Side-chain replacements in a nanobody modelled against a Planctomycetaceae antibiotic biosynthesis monooxygenase

Target sequence (possibly one domain of the monooxygenase): MIYVNVLLTVREAADVPEIRQLLQKQGELSRAEPGCLRFEVYQSKNDSKVFILNEHWESQTALDAHRLAEAYTTIYVPRVLPRVDRVPHPSGLVQ

Starting nanobody sequence: QVQLQESGGGLVQAGGSLRLSCAASGNIDSAYDEGWYRQAPGKEREFVAAIFSLGRTIYADSVKGRFTISRDNAKNTVYLQMNSLKPEDTAVYYCASEGTSYWGQGTQVTVSS

Predicted starting complex, target first:
């Protein structure tokens, strides 16, 4: 099980509506990928520029395949990343 | 964290060529998922090119056929070969990867007519 939490901060407030729509589509496509067990997008109630991606992948192989798939290569990399500051947090589950 | 350092920018005449370098250091597990982005004065940062694991590449429509992204694994360096440069390619160029948290200073490319 691979856990990744990604903090995204949109650089310009005017971009928030489009980034929200892009991340919604990215989530939809990612959840359909083999080995994606969870892909959820949260927008902070304290700061509308802040989004959190909560990702669960079955294996490293599934995560590697994600980085070649439609969501990552056509939405995330070319359309989301230019307009955000990103802090990735690969994570372990704390129980 | 991966640290990325851009270099190779400069002043070049329209129609000319430059090669940009993105050298990776630190924890480089994800160095194979690297991209180039650019920002011209007064414009939003835009995607230029990316190279993924297994060597797949993607390009912005504005640079297809003129720019080539490549990787030298021995040097942990990704290159952007820019040919047939145009004045509209003038920008600060940034590299980023899966492991990069923030944008660096970039490298300036200026294309004169």
């Amino acid at each position: 099980m691979i856990y990744v939490n990604v903090l995204l901060t949109v650089r310009e407030a005017a971009d928030v509506p489009e980034i929200r729509q892009l991340l919604q589509k990215q989530g939809e496509l990612s959840r359909a990928e083999p080995g994606c067990l969870r892909f959820e997008v949260y927008q902070s109630k304290n700061d509308s520029k802040v989004f959190i991606l909560n990702e669960h992948w079955e294996s490293q192989t599934a995560l590697d395949a994600h980085r070649l798939a439609e969501a990552y290569t056509t939405i995330y990399v070319p359309r989301v990343l230019p307009r955000v500051d990103r802090v990735p947090h690969p994570s372990g589950l704390v129980q | 964290q991966v640290q990325l350092q851009e270099s190779g920018g400069g002043l070049v005449q329209a129609g000319g060529s430059l090669r940009l370098s993105c050298a990776a250091s630190g924890n480089i597990d994800s160095a194979y998922d690297e991209g180039w982005y650019r920002q011209a004065p007064g414009k939003e940062r835009e995607f230029v090119a990316a190279i993924f694991s297994l060597g797949r590449t993607i390009y912005a429509d504005s640079v297809k056929g003129r720019f080539t992204i490549s990787r030298d694994n021995a040097k942990n360096t990704v290159y952007l070969q820019m040919n047939s440069l145009k004045p509209e390619d003038t920008a600060v160029y940034y590299c980023a990867s899966e492991g990069t948290s923030y944008w660096g200073q970039g490298t300036q490319v200026t294309v004169s007519s």

The site on the target comprised helical residues such as R67, L68, Y72 and T73, a loop carrying V77, P78, L81 and P82, and a strand containing R86. The nanobody's CDR2 lay against the helical part, its framework residues Y37, R45 and F47 covered the loop, and CDR3 reached R67, Y72 and R86. Residues are numbered sequentially along each chain, not by an antibody scheme. All structures and binding effects were computed from a model of the interface, and none was measured. Each candidate was compared with the parent sequence, meaning the best design up to that point.

The first candidate carried G99→I in CDR3, where glycine made no steady contact with the target. It was predicted to bind more weakly, and the model could not place it with confidence. A branched side chain may have restricted the loop in this setting, but no contacts were available to support that idea. The parent sequence was kept.

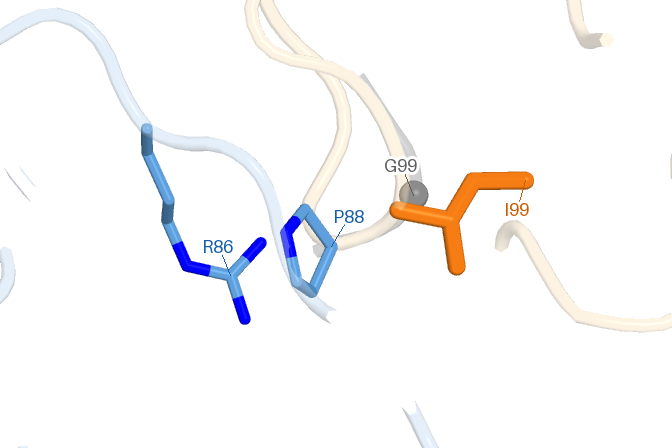
G99→I near target R86 and P88, with the old side chain in gray, the new one in orange and target residues in blue. Here and below, any dashes link polar atoms that lie close in one sampled model; the text goes by what most predictions agree on, which may be fewer bonds.

In CDR2, I58 packed against target T73. The replacement I58→K made predicted binding much weaker and was discarded. No reliable pose emerged. Lysine may have been a poor substitute because it brought a flexible, charged chain to a spot suited to compact nonpolar packing.

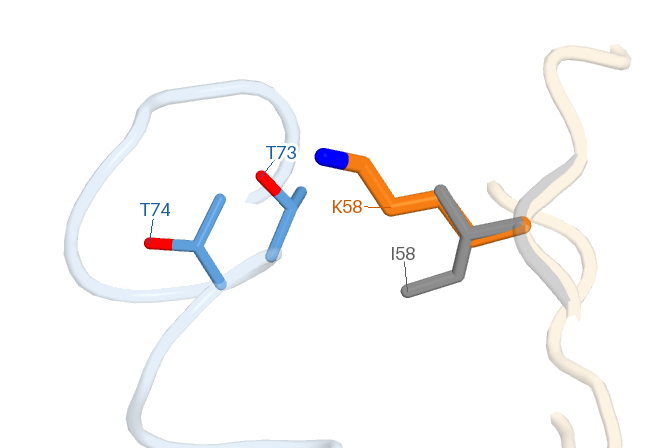
I58→K, laid onto the earlier design's pose, with target T73 and T74.

Nearby, R56 of CDR2 hydrogen-bonded to the backbone of target L68 and rested on T73. With R56→K, the nanobody was predicted to bind much more tightly. Lysine preserved both contacts, packed on L68 and added a hydrogen bond to T73. Binder I58 also gained target P78, while F52 lost its packing on L68. The small amino group probably fitted against the helix more easily than arginine's broad guanidinium group. This candidate became the parent sequence.

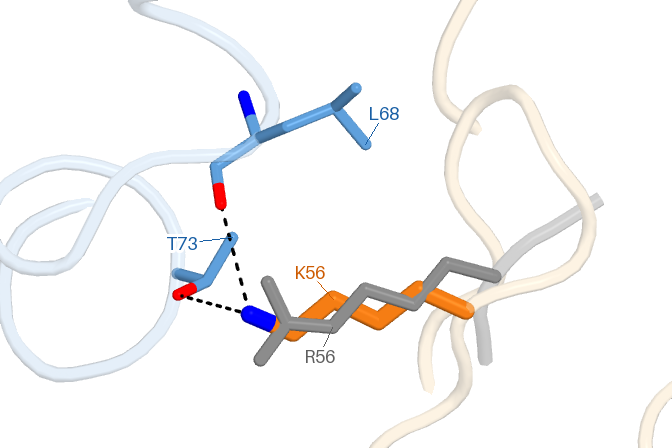
R56→K beside target L68 and T73.

K56→Y then put an aromatic ring in place of the lysine that touched target L68 and T73. Predicted binding was far weaker, with no confident placement of the nanobody. Tyrosine can donate a hydrogen bond, but its rigid ring probably could not follow the path of the lysine chain. K56 stayed.

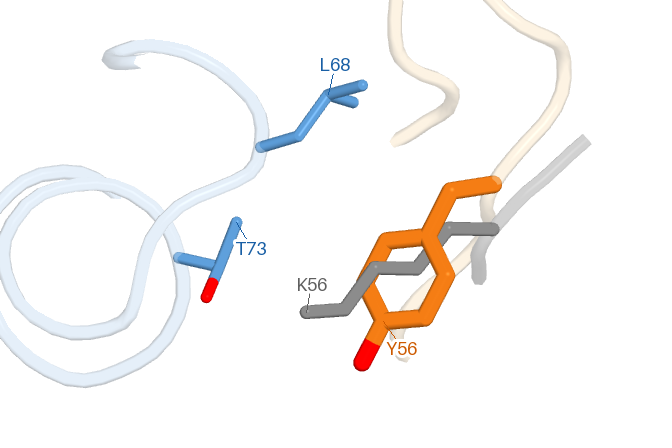
K56→Y with target L68 and T73.

The next candidate combined D33→V/A50→M. In the parent sequence, D33 of CDR1 packed on and hydrogen-bonded to target Y72, while A50 of CDR2 only grazed V77. The pair was predicted to bind much more weakly and was dropped. M50 did pack on target V77, but V33 scarcely reached R67 or Y72. Binder F52 shifted from V77 toward R67 and L68, and K56 let go of T73. Either the lost polar contact or crowding by methionine could have been responsible.

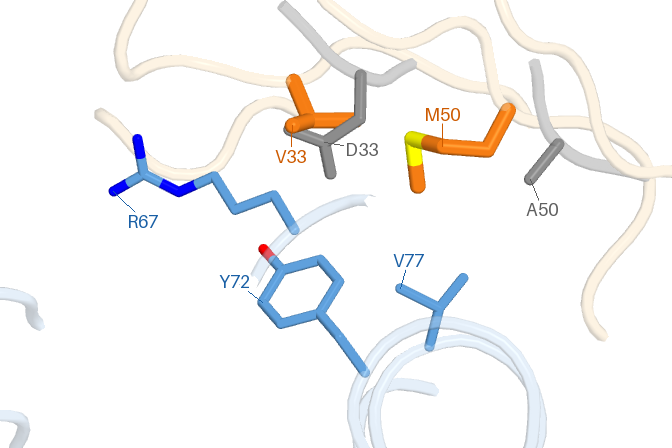
D33→V/A50→M with target R67, Y72 and V77.

F52 of CDR2 lay across target Y72, T73 and V77. The replacement F52→Y added only a hydroxyl group, yet the candidate was predicted to bind far more weakly. Its pose was uncertain. The ring may have occupied a space with neither room nor a hydrogen-bonding partner for the hydroxyl, and phenylalanine was retained.

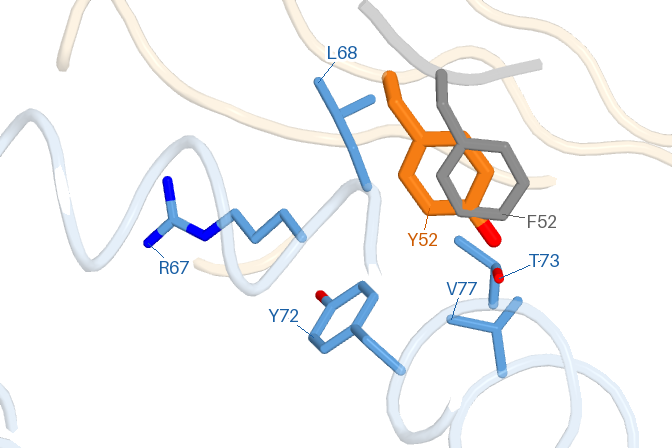
F52→Y among target R67, L68, Y72, T73 and V77.

K56→V shortened the side chain that bonded to target L68 and T73. Much weaker binding was predicted, so the parent sequence stood. Valine made no steady contact with the target, although binder F52 regained L68. It evidently lacked both the reach and the hydrogen-bond donor of lysine.

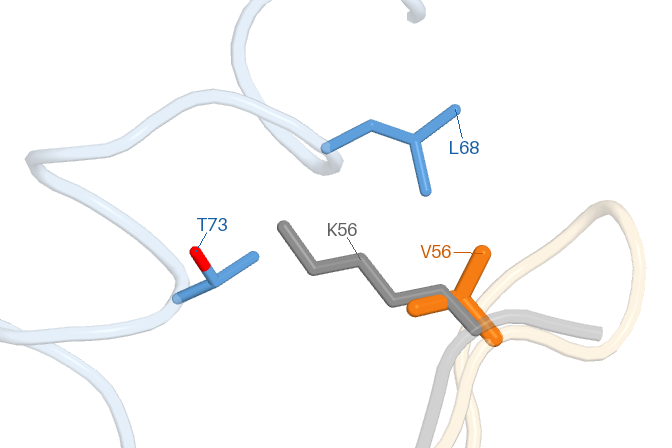
K56→V near target L68 and T73.

In CDR3, T100 formed a backbone hydrogen bond with target R86. T100→V, which exchanged a hydroxyl for a methyl group, was predicted to bind much more weakly and was not kept. V100 had no lasting target contact, and binder E98 lost its packing on R67 and its hydrogen bond to Y72. Since valine has the same backbone atoms, the effect was probably indirect, with threonine helping to hold the loop in shape.

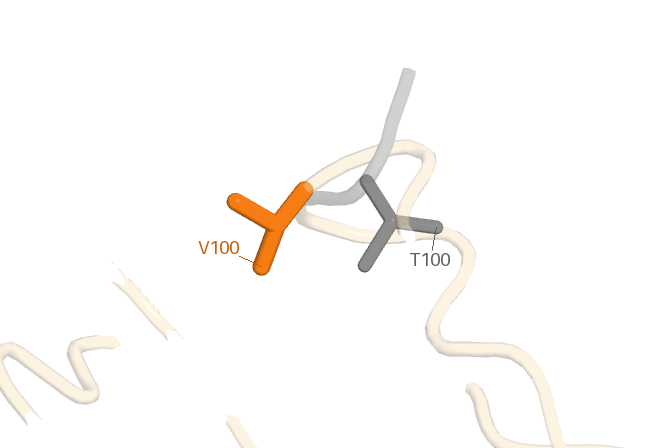
T100→V, with no target residue close enough to be drawn.

F52→R replaced the ring that packed on target Y72, T73 and V77 with a long, charged side chain. Predicted binding again became far weaker, and the model settled on no dependable pose. A charge was probably costly on this largely nonpolar patch, particularly with target R67 nearby. F52 remained.

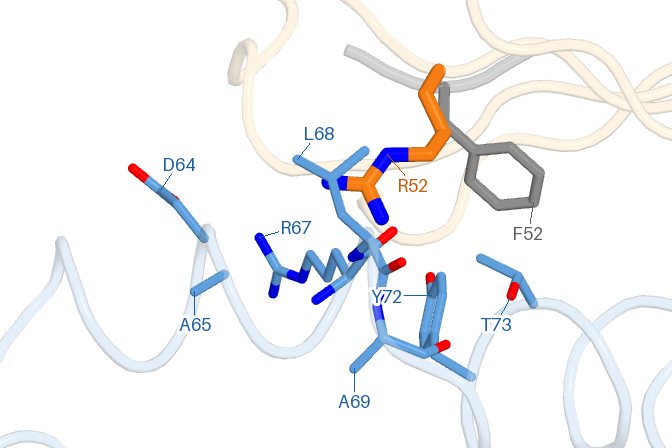
F52→R, laid onto the earlier design's pose, with target residues including R67, L68, Y72 and T73.

T100→W introduced a large ring at the CDR3 position whose backbone bonded to target R86. This candidate was predicted to bind more weakly, though by less than the valine version, and was set aside. Tryptophan packed on target Y72, V77 and L81, while binder G99 and S101 took up hydrogen bonds to R86. However, Y37 lost target L81, I58 lost P78 and E98 lost R67. The new packing seemed to come at the expense of the existing fit.

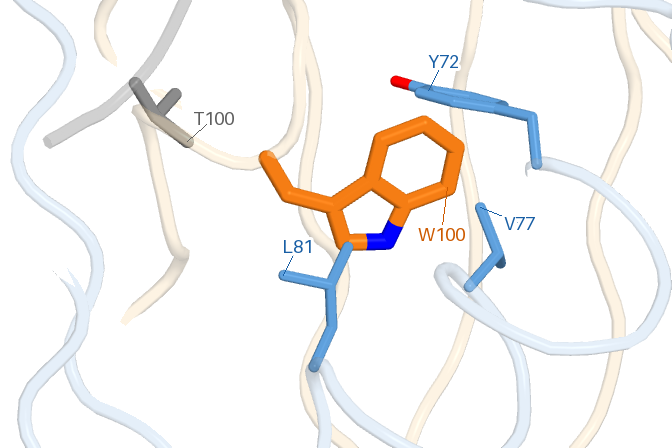
T100→W with target Y72, V77 and L81, the old binder laid onto the new pose.

Y32→I/F52→I changed a CDR1 residue with no steady target contact together with the ring lying on target Y72, T73 and V77. The candidate was predicted to bind far more weakly and was rejected. I32 only brushed target R67, and I52 packed on L68 instead of the original patch. Binder K56 lost T73, and I58 lost P78. Removal of the ring was a plausible cause, given the other results at position 52, but the two replacements were not separated.

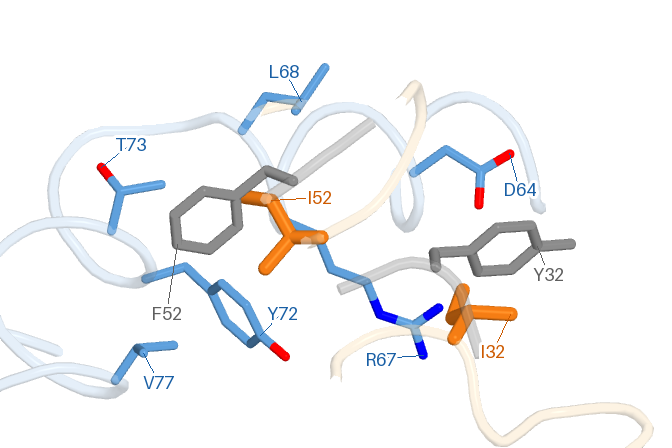
Y32→I/F52→I with target D64, R67, L68, Y72, T73 and V77.

L54 of CDR2 packed on target L68. After L54→M, predicted binding was essentially unchanged. Methionine made only a glancing contact with L68, which suggested that close packing here contributed little. The parent sequence kept its leucine.

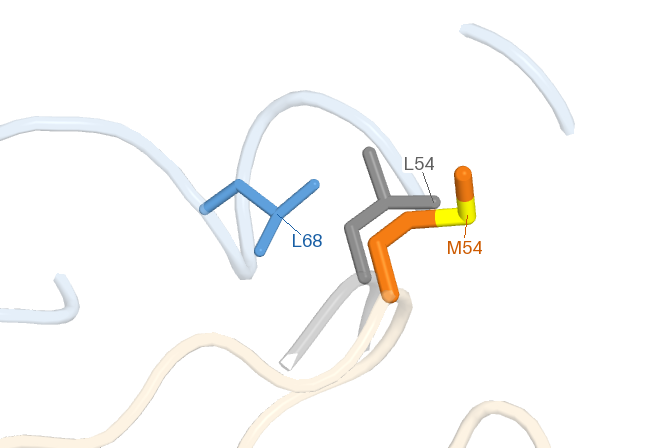
L54→M beside target L68.

S101 of CDR3 lightly touched target R86, V87 and P88. The S101→N candidate was predicted to bind more weakly and was not carried forward. Asparagine still grazed R86 and P88, and so small a change in contacts did not explain the result.

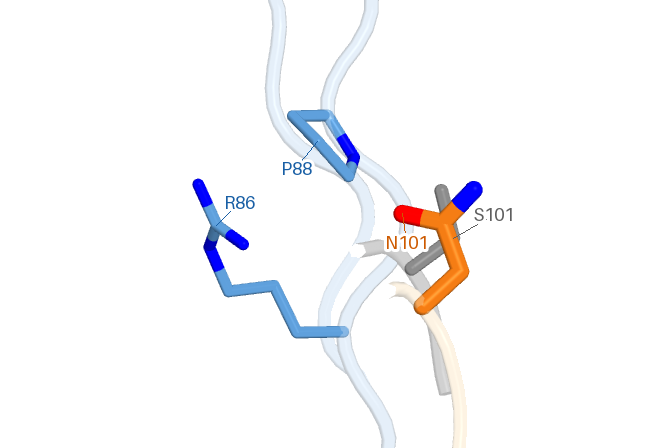
S101→N near target R86 and P88.

S101→V placed a nonpolar side chain at the same lightly engaged position. It was predicted to bind about as tightly as the parent sequence. Valine packed on target V87, but this peripheral contact apparently brought no net benefit, and serine stayed.

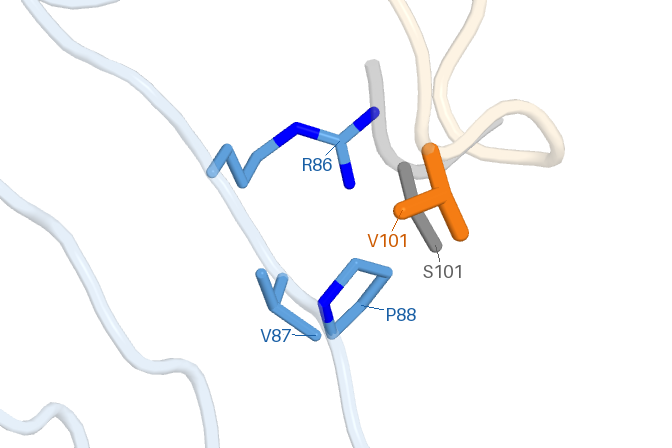
S101→V with target R86, V87 and P88.

S53→L/S101→G altered two serines, one in CDR2 that just reached target L68 and the one in CDR3 beside the target strand. Together they gave weaker predicted binding, and neither was retained. L53 packed on target D64 and L68, G101 grazed R86 and P88, and binder T100 lost its backbone hydrogen bond to R86. Covering an aspartate with leucine may have been unfavorable, or glycine may have loosened CDR3.

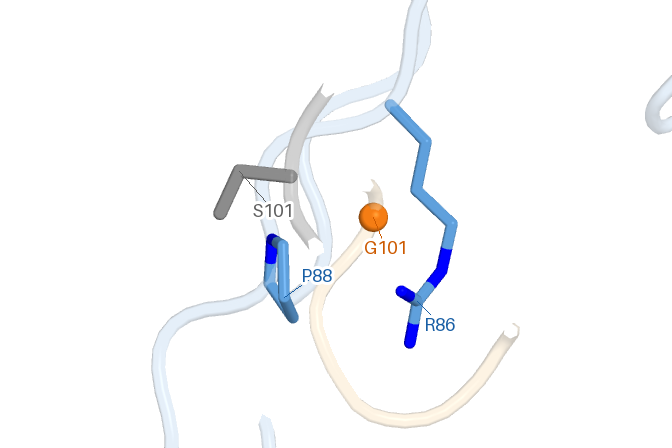
The S101→G replacement of this pair, with target R86 and P88.

K56→I offered a branched hydrocarbon in place of the lysine bonded to target L68 and T73. The nanobody was predicted to bind much more weakly, and lysine was kept. I56 packed on L68, as did binder F52, but position 56 no longer made hydrogen bonds or touched T73. Taken with tyrosine and valine, this suggested that the position needed a slender, flexible chain with a donor at its tip.

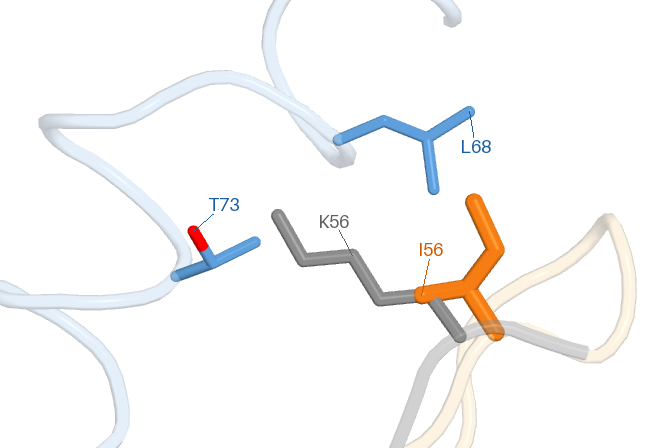
K56→I with target L68 and T73.

S53→R/G99→I changed the CDR2 serine that skimmed target L68 and the CDR3 glycine that had no steady contact. This candidate was predicted to bind more tightly and became the parent sequence. R53 packed on target D64 and formed a salt bridge with it, whereas I99 barely reached R86. Framework R45 traded packing on target P82 for packing on R11 and hydrogen bonds to the backbone of P82 and V84. Binder Y37 lost L81, and K56 lost its hydrogen bond to T73, so that bond was apparently dispensable. The salt bridge was an attractive explanation, since G99→I alone had been unfavorable in the starting design, but S53→R was never tested by itself.

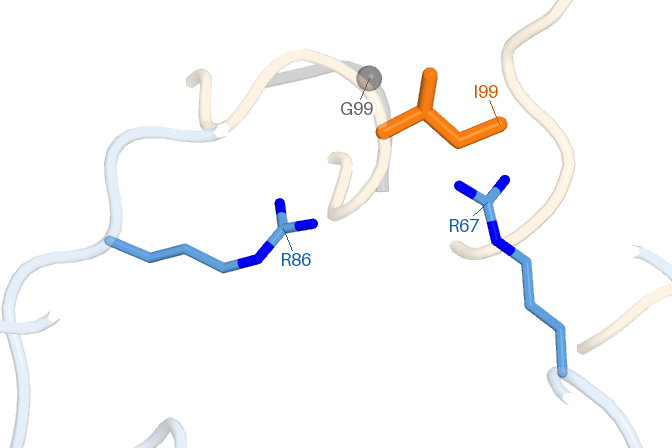
The G99→I replacement of this pair, with target R67 and R86.

In the new parent sequence, S101 hydrogen-bonded to target R86 and packed on P88. S101→G, now made alone, left predicted binding about the same and was not adopted. Glycine barely met either residue, while binder Y37 recovered its packing on L81. The serine side chain therefore seemed to matter little. This hinted that leucine had been the liability in S53→L/S101→G, although the parent sequences differed.

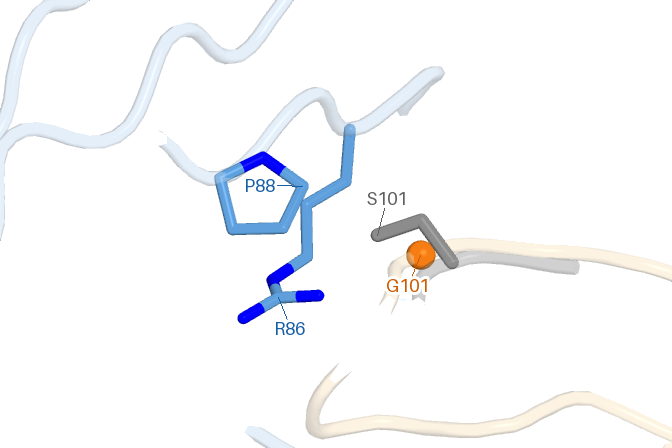
S101→G near target R86 and P88.

E98 of CDR3 had begun with salt bridges to target R67 and R86, but in the current parent sequence it held only a backbone hydrogen bond to R86. With E98→L, the candidate was predicted to bind more tightly, and the replacement was kept. L98 preserved that bond, added a backbone hydrogen bond with target Y72 and packed on V77, which binder I58 no longer touched. I99 gained packing on target R67 and F52 on L68, although R53 now lay close to the like charge of R67. Once its salt bridges were gone, glutamate had probably been a poor match for a partly nonpolar site that leucine could fill.

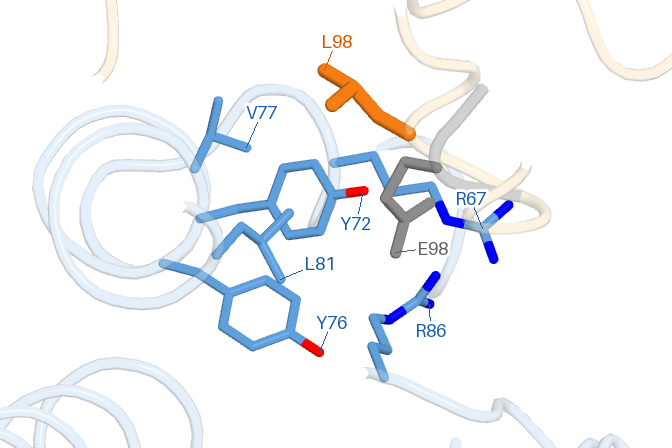
E98→L among target R67, Y72, Y76, V77, L81 and R86.

The best design overall thus carried S53→R/R56→K/E98→L/G99→I. It was predicted to bind much more tightly than the starting nanobody, and its interface was modelled with confidence.

Final nanobody sequence: QVQLQESGGGLVQAGGSLRLSCAASGNIDSAYDEGWYRQAPGKEREFVAAIFRLGKTIYADSVKGRFTISRDNAKNTVYLQMNSLKPEDTAVYYCASLITSYWGQGTQVTVSS

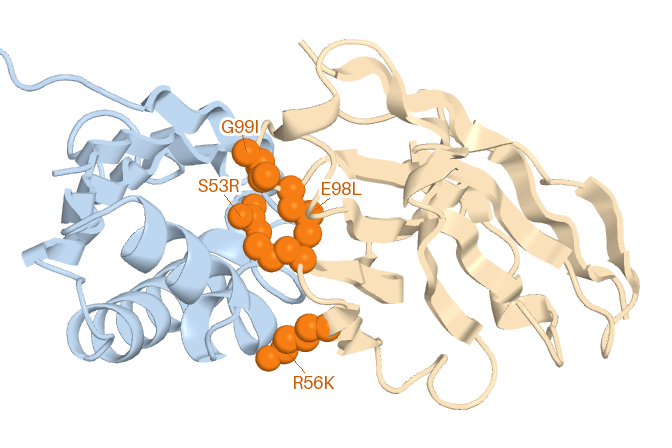
The whole final complex, with the target in pale blue, the binder in pale orange and side chains that differ from the start as orange spheres.

For this target, the predictions favored nonpolar cover over L68, Y72, T73, V77 and P78, bordered by polar contacts. On the binder, that meant phenylalanine at 52, isoleucine at 58 and, once glutamate had lost its salt bridges, leucine at 98. Framework Y37, R45 and F47 held the target loop throughout but were never varied. Lysine was preferred at binder position 56, where it reached the backbone of target L68. Arginine at 53, facing target D64, was favored in combination with isoleucine at 99. CDR3 bonded to target R86 largely through its backbone, and threonine at 100 fared better than either nonpolar alternative.

The predictions argued against a hydroxyl or a positive charge at binder position 52, lysine at 58, aromatic or branched side chains at 56, and the pairing of valine at 33 with methionine at 50. Position 54 tolerated methionine, and 101 tolerated valine or glycine but not asparagine. Added nonpolar packing was not favored when it displaced the contacts around it.